Side-chain swaps in a minibinder against YdfH

The target was YdfH, a putative helix-turn-helix transcriptional regulator from Alphaproteobacteria. The site combined helices, loops and short strands near its N-terminus with residues from much later in the chain, out to the C-terminal tail. Every structure and every change in binding described here was computed from a model of the interface, and none was measured.

The target sequence was: MAEKQTRVGDAYARLKEDIRSNLMPPGFQAPEPEIAERLGMSRTPVREALIRLEAEGLVELIPRRGARVLPIKAEDMQEIYQILTALEPDAAAGLAARRPSAEELAPLRRATDEMAAALEVGDLDLWAAADDRFHITLLELHGNRRMYAFVSSLFDQAHRARIVTLRLRELPVRSTQEHREILDRLAAGDVEGTRSVFRQHRERAARELLKLLENYRLPQL

The starting minibinder, 66 residues long, was: DRVRLAALKLIIASDNYERVYRRFRRAKDARSKRFYRWKLRFVKREFKKELKNLIFQIKQYIKSKR

The predicted pose of the binder on its target:
């Protein structure tokens, strides 16, 4: 029982990371036995992991054909960003209201520094990872466990879209500066300023993503 | 236009190929290397497909200009 649950969790985490990072891009398909062989696991934990991934909308299980990695539709991204824009600014404002210490904010500062360093060398995958860490860490510090669980599942899909689309637009200099501004407002305990800057950050990101998908007629990622 | 869309799809396919290839090259154990080689088959096939599509769209564009 415990060993089986550990194996299911391991299979799930490894496959999810490959999908999130676009190492298994949309359309990738393989039979369950082949996936199990490649992971070095038996079929049972792999099947259970794939069922979880299907429930999250990341793969489709096809009888006798196996699992296929699903794309993210443009309308799904629009809905995801609407939710993020509604929830994250208020989470950030709530964190600011607690007047977090410099020590509590240190992980956010490190993520922001990593974004800046990634820009200096032009490594957009490192930038995306640091961006993801910033947003996840902010939710952790906010402390609402239900919001963390719900919103972090949306970050997985947003992350994949970000990895793909960063190649198709200008370097994220403005986004990096916006993260610094959010952090400065958090450090100052500026509740309404934090909310406002975070909302503007998410609204700008949503507009740019959706315009890019429309301009290039990319119905899905 | 159709040529721009095909070029964009090729760029995405190329990035996917390069991303998997980097992991393959850096993998140190045999199982990891086989795992990435397995994924390489798919991304390489997709890259070739999108390259053929771009060439086709360029030829169609040139025909339409005559």
């Amino acid at each position: 029982m415990a060993e089986k649950q550990t194996r299911v969790g391991d299979a799930y985490a490894r496959l999810k990371e490959d999908i999130r990072s676009n190492l298994m891009p949309p359309g990738f398909q393989a039979p369950e036995p082949e996936i199990a062989e490649r992971l070095g696991m038996s079929r049972t934990p792999v099947r259970e992991a794939l069922i979880r991934l299907e429930a999250e909308g990341l793969v489709e299980l096809i009888p006798r054909r196996g699992a296929r990695v699903l794309p993210i539709k443009a309308e799904d991204m629009q809905e995801i960003y609407q939710i993020l824009t509604a929830l994250e600014p208020d989470a950030a404002a709530g964190l600011a209201a607690r007047r977090p210490s410099a020590e509590e904010l240190a992980p956010l500062r490190r993520a922001t520094d990593e974004m800046a360093a990634a820009l200096e060398v032009g490594d957009l995958d490192l930038w995306a990872a640091a961006d993801d860490r910033f947003h996840i860490t902010l939710l952790e510090l906010h402390g609402n466990r239900r919001m963390y669980a719900f919103v972090s599942s949306l970050f997985d899909q947003a992350h994949r879209a970000r990895i793909v689309t960063l190649r198709l637009r200008e370097l994220p200099v403005r986004s990096t500066q916006e993260h610094r501004e959010i952090l400065d407002r958090l450090a100052a305990g500026d509740v309404e300023g934090t909310r406002s800057v975070f909302r503007q950050h998410r609204e700008r990101a949503a507009r740019e993503l959706l315009k890019l998908l429309e301009n290039y007629r990319l119905p899905q990622l | 236009d159709r040529v721009r869309l095909a070029a964009l799809k090729l760029i995405i396919a190329s990035d996917n190929y390069e991303r998997v290839y980097r992991r393959f090259r850096r993998a140190k154990d045999a199982r990891s290397k086989r795992f990435y080689r397995w994924k390489l088959r798919f991304v390489k096939r997709e890259f070739k497909k999108e390259l053929k599509n771009l060439i086709f769209q360029i030829k169609q564009y040139i025909k339409s200009k005559r």

The binder met the site with two helices. The first ran from the target's Tyr216 and Leu218, past Val164, Arg167 and Leu168, to Asn22, Leu23 and Asp125. The second lay across the target's Pro25 and Phe28 and the helix bearing Glu34 and Arg38. Each mutant was made from, and compared with, the best design so far, called the template.

The first mutant swapped binder Leu8 to Ala. The leucine had rested against the target's Leu168, Tyr216 and Leu218. This was a poorer predicted binder, and it could not be placed reliably on the target. A methyl group was probably too short to reach across that hydrophobic patch.

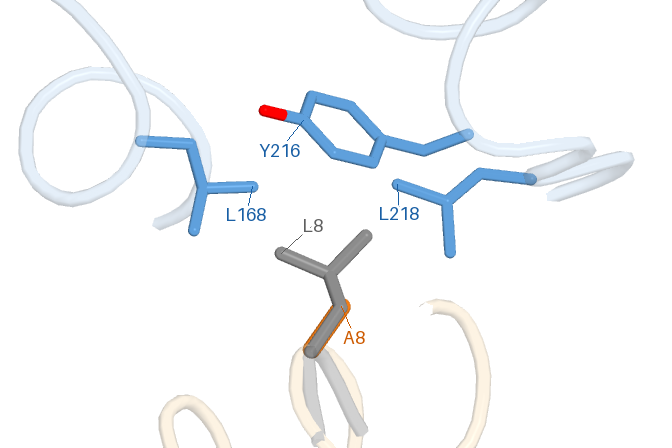
Leu8 to Ala is laid onto the template's pose near target Leu168, Tyr216 and Leu218, with the old side chain gray, the new one orange and target residues blue. Throughout, dashed lines are the polar contacts of just the one model drawn; only those that persist from model to model count as bonds in the text.

On the second helix, binder Arg34, which only grazed the target's Arg38, was changed to Met. Predicted binding stayed about the same, and the template was kept. Methionine grazed the same arginine, so the position seemed too peripheral for its charge to matter much.

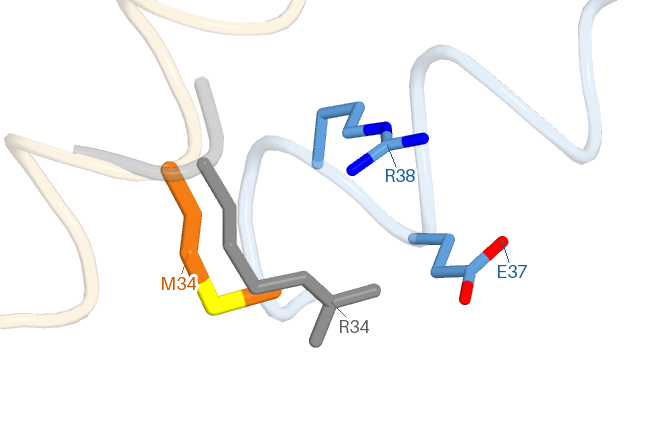
Arg34 to Met is shown beside target Glu37 and Arg38.

Three binder swaps then came together: Phe35 to Leu, Trp38 to Met and Phe42 to Tyr. Phe35 had touched the target's Asp18, Met24, Arg38 and Leu39. Trp38 had sat among target Met24, Phe28, Ala30, Glu34, Ile35 and Arg38, with a hydrogen bond to Glu34, while Phe42 had covered target Pro25, Gly27 and Phe28. The result was a far poorer predicted binder with no dependable docking arrangement. Reshaping so much of the aromatic face probably spoiled its fit, though no single swap could be blamed.

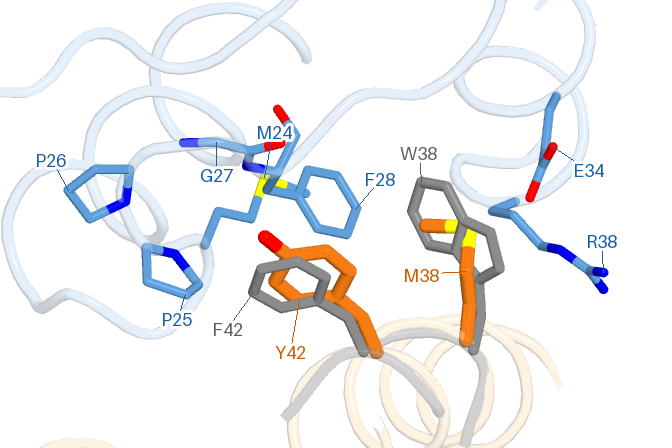
Trp38 to Met and Phe42 to Tyr appear with target residues including Met24, Pro25, Phe28, Glu34 and Arg38.

Binder Trp38 to Tyr, made alone, put a smaller polar aromatic where the indole had lain between the target's Phe28 and the Glu34 helix. This too was a much poorer predicted binder, and its position on the target was uncertain. Tyrosine can donate a hydrogen bond, but it presumably could not both fill the space and reach Glu34 as tryptophan had.

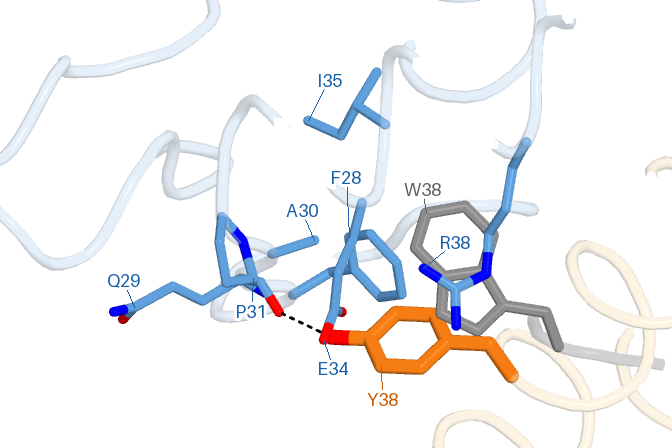
Trp38 to Tyr is drawn among target Phe28, Ala30, Glu34, Ile35 and Arg38.

Back on the first helix, binder Asn16 was swapped to Leu. The asparagine had hydrogen bonded to the target's Asn22 and leaned on Pro25. The mutant came out a poorer predicted binder, without a well-defined pose. Since leucine is similar in size but has no amide, the missing hydrogen bond was the likely cost.

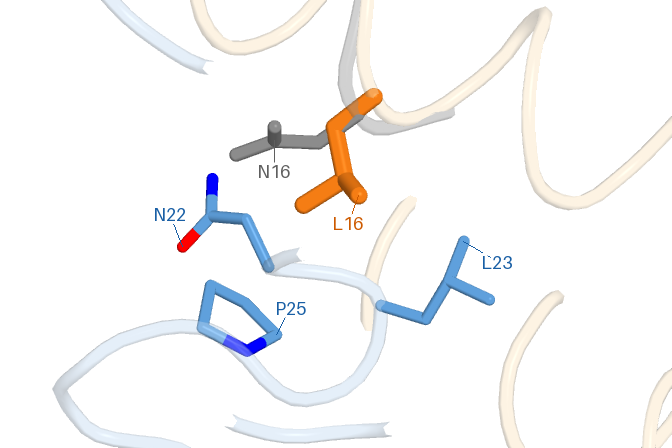
Asn16 to Leu is shown with target Asn22, Leu23 and Pro25.

One turn along came binder Arg19 to Gln. The arginine had lain against the target's Leu23 and formed a salt bridge with Asp125, while sitting close to the like charge of target Arg167. Glutamine made a far poorer predicted binder, for which no trustworthy contacts emerged. The reach and charge needed to pair with Asp125 apparently outweighed any repulsion from Arg167.

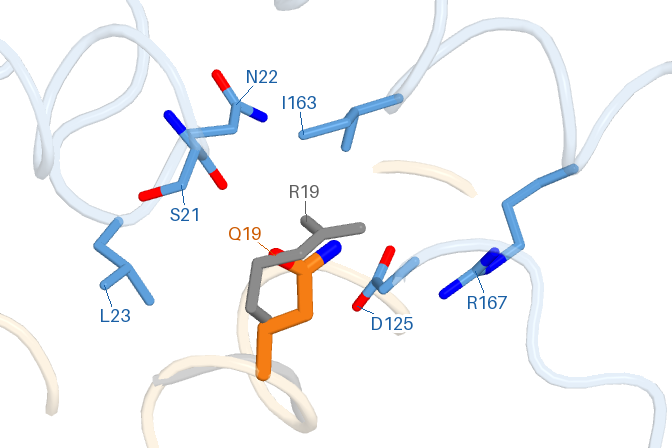
Arg19 to Gln is overlaid on the template's pose near target Asn22, Leu23, Asp125 and Arg167.

Binder Trp38 to Gln kept a hydrogen bond donor at the position that had bonded to target Glu34, but removed the rings that had met Phe28, Ala30 and Ile35. It was a much poorer predicted binder, and the model settled on no convincing complex. Taken with the tyrosine mutant, this suggested that a donor was not enough and that the indole's breadth and shape mattered.

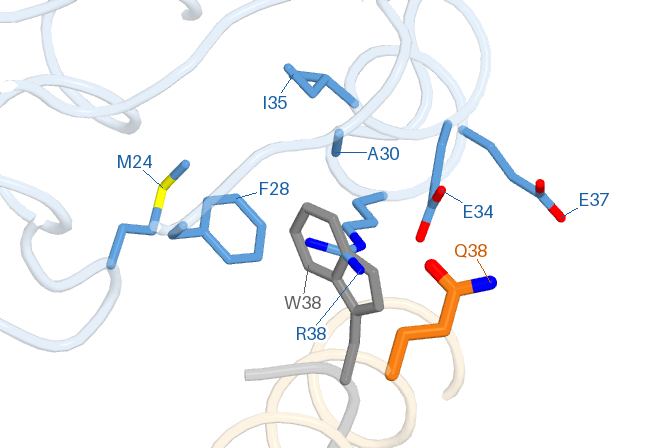
Trp38 to Gln is seen amid target Met24, Phe28, Ala30, Glu34, Ile35 and Arg38.

Near the binder's N-terminus, Leu5 was changed to Thr. The leucine had merely brushed the target's Tyr216, Arg217 and Leu218. This mutant was a better predicted binder and became the template. The threonine hydrogen bonded to the backbone of Tyr216, and at this edge of the interface a directed polar contact was probably worth more than a loose hydrophobic one.

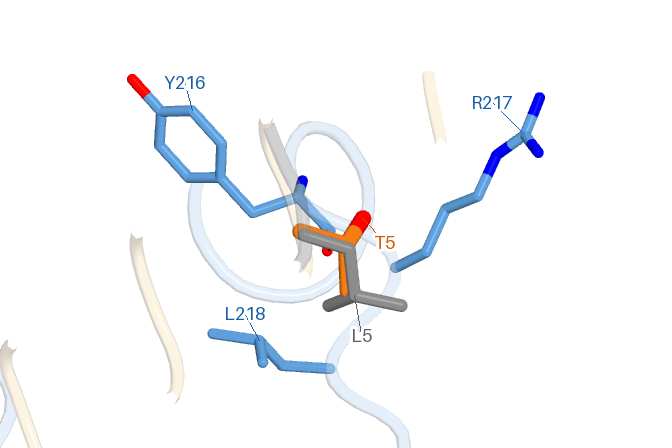
Leu5 to Thr is shown next to target Tyr216, Arg217 and Leu218.

Binder Phe35 to Tyr added a hydroxyl to a ring that, in this template, touched the target's Asp18, Arg38 and Leu39. A better predicted binder resulted, and the swap was carried forward alongside Thr5. Tyrosine retained those contacts and added a hydrogen bond to Asp18. The gain plausibly came from offering a hydrogen bonding group to a partly polar surface.

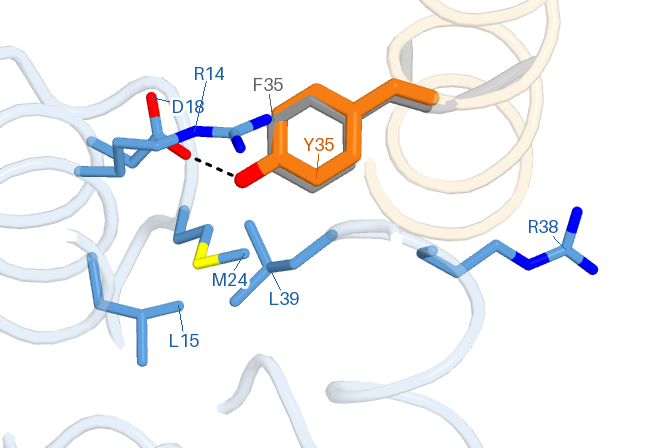
Phe35 to Tyr appears with target Arg14, Asp18, Met24, Arg38 and Leu39.

Next was binder Asp15 to Ala, in the middle of the first helix, where the aspartate had rested on the target's Arg167 and formed a salt bridge with it. The alanine mutant was a better predicted binder and took over as the template. It still touched Arg167 but had no salt bridge, so the contacts did not explain the gain. Alanine favors a helix much more than aspartate does and costs less to remove from water, either of which might have repaid the lost ion pair.

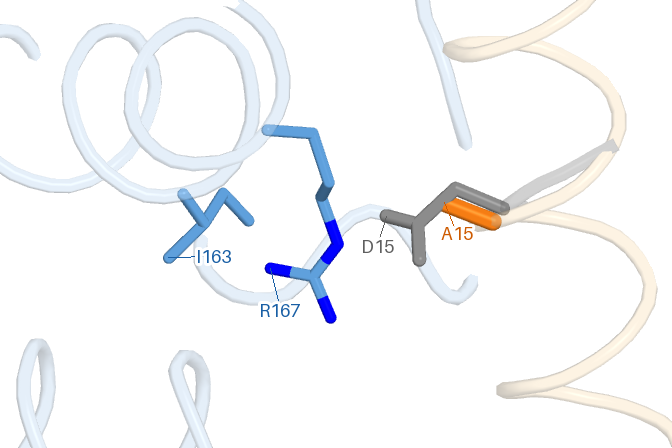
Asp15 to Ala is drawn beside target Ile163 and Arg167.

Binder Lys39 to Trp replaced a second-helix side chain that had paired with the target's Asp18 and lain along Leu23 and Met24. This gave a far poorer predicted binder. The tryptophan reached target Leu23, Met24 and Phe28, but the salt bridge was gone. Elsewhere, binder Asn16 lost touch with target Pro25, and binder Trp38 with target Met24. The bulky ring may have wedged into too small a space and disturbed the seating of both helices.

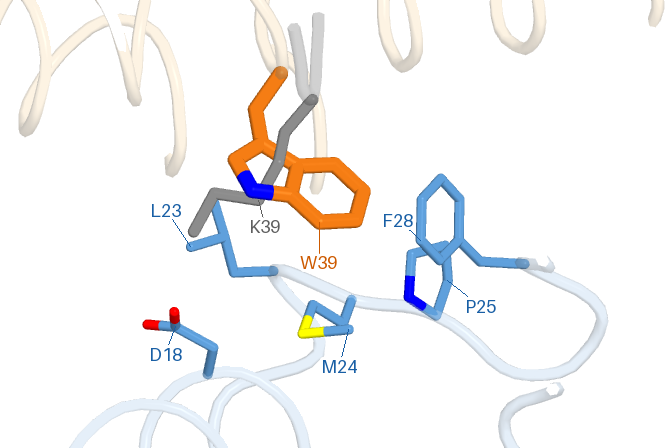
Lys39 to Trp is shown among target Asp18, Leu23, Met24, Pro25 and Phe28.

Farther down the second helix, binder Phe56, which had no consistent contact with the target, was swapped to Tyr. The mutant was neither a clearly better nor a clearly poorer predicted binder, so the template stood. Tyrosine found no lasting partner on the target either, as might be expected away from the interface.

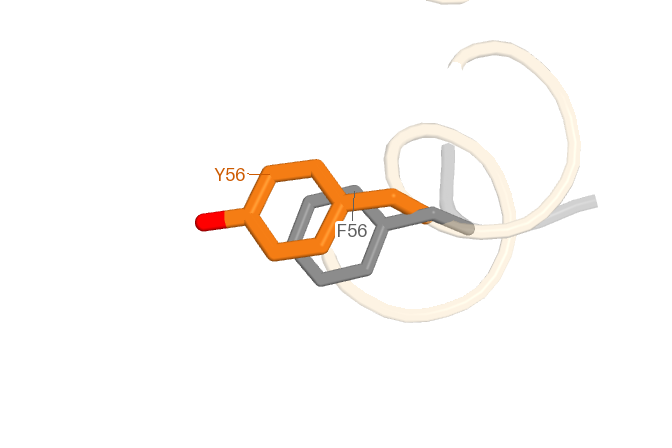
Phe56 to Tyr is shown with no target residue near enough to draw.

Binder Ile12 to Ser altered a first-helix residue that had nestled against the target's Val164 and Leu168. The swap produced a much poorer predicted binder. Serine made only glancing contact with those residues, and was presumably too small and too polar to cover them.

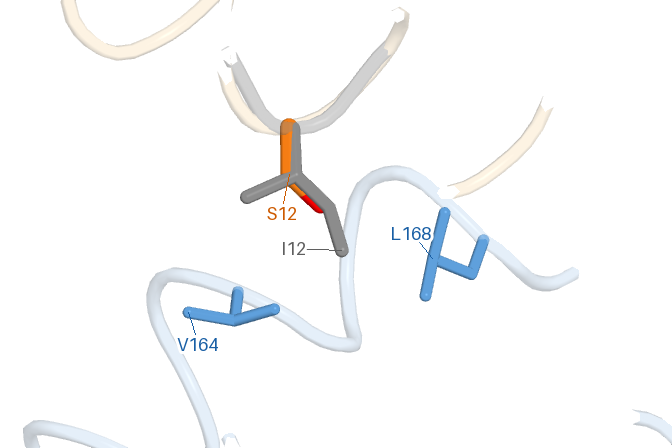
Ile12 to Ser is seen opposite target Val164 and Leu168.

Binder Tyr35 was then swapped to Gln. The tyrosine had hydrogen bonded to the target's Asp18 and pressed against Asp18, Arg38 and Leu39. The two designs were comparable predicted binders, and Tyr35 stayed in the template. Glutamine lay against target Arg38 and hydrogen bonded to its backbone instead. This suggested that the ring was dispensable here if the side chain found a polar partner.

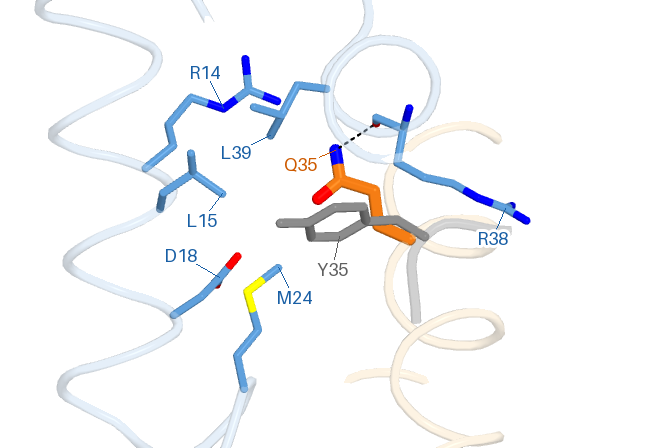
Tyr35 to Gln is drawn with target Arg14, Asp18, Met24, Arg38 and Leu39.

Another mutant combined binder Arg2 to Glu, Ala27 to Ser and Lys39 to Ile. Neither Arg2, at the start of the first helix, nor Ala27, in the connecting loop, had touched the target consistently, whereas Lys39 had bridged to target Asp18 and contacted Leu23 and Met24. Together they made a better predicted binder, and all three were kept. Glu2 skimmed target Arg217, Ser27 had no regular partner, and Ile39 sat on target Phe28. Elsewhere, binder Arg31 gained contact with target Gly40, binder Tyr35 reached target Arg14, and binder Tyr36 hydrogen bonded to target Asp18, while binder Trp38 lost target Met24.

Isoleucine may have fitted where tryptophan had been too large, with Tyr36 taking over Asp18, but no one swap could be given the credit. Both mutants at position 39 gave up the salt bridge and the contact between Trp38 and Met24, so those losses alone were unlikely to explain the tryptophan result.

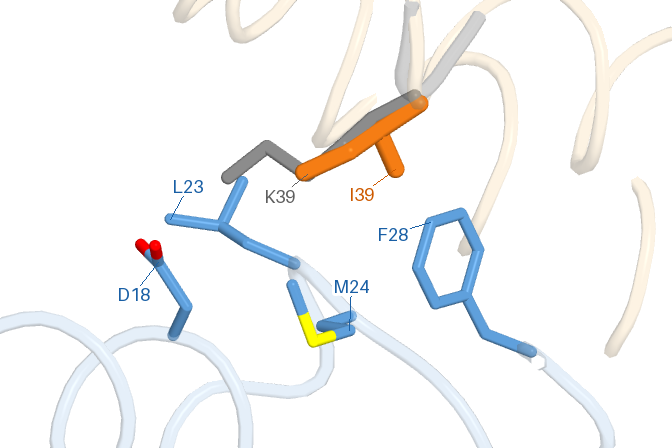
Lys39 to Ile is shown with target Asp18, Leu23, Met24 and Phe28.

That mutant was the best design overall. It differed from the start at Glu2, Thr5, Ala15, Ser27, Tyr35 and Ile39, and was a far better predicted binder, with a confidently modelled interface.

Its sequence was: DEVRTAALKLIIASANYERVYRRFRRSKDARSKRYYRWILRFVKREFKKELKNLIFQIKQYIKSKR

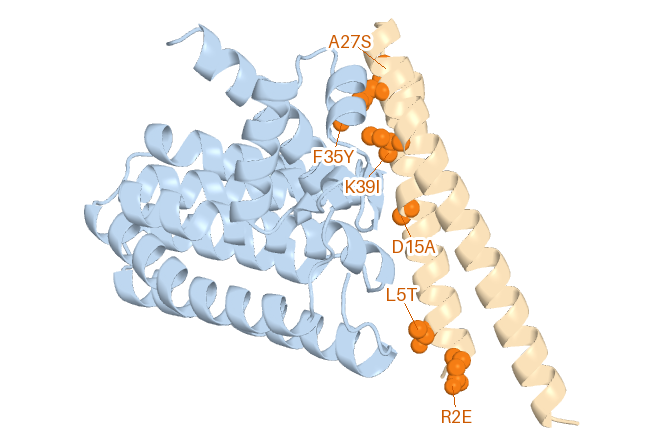
The whole final complex is shown with the target pale blue, the binder pale orange and the side chains that differ from the start as orange spheres.

On the binder's first helix, the predictions favored sizeable aliphatic side chains, Leu8 and Ile12, over the target's Val164, Leu168 and Tyr216. They also favored Asn16 for its hydrogen bond to target Asn22 and Arg19 for its salt bridge to target Asp125. Threonine at position 5, within reach of the Tyr216 backbone, was preferred to leucine, and alanine at position 15 was preferred to aspartate even opposite target Arg167.

On the second helix, they favored Trp38 between the target's Phe28 and Glu34, and a hydrogen bonding residue, Tyr or Gln, at position 35. Binder Ile39 and Phe42 both met target Phe28 in the best design, though neither was tested in isolation. The changes to avoid, by these predictions, were shrinking Leu8 or Ile12, removing the amide of Asn16 or the charge of Arg19, putting a smaller residue in place of Trp38, and crowding position 39 with tryptophan.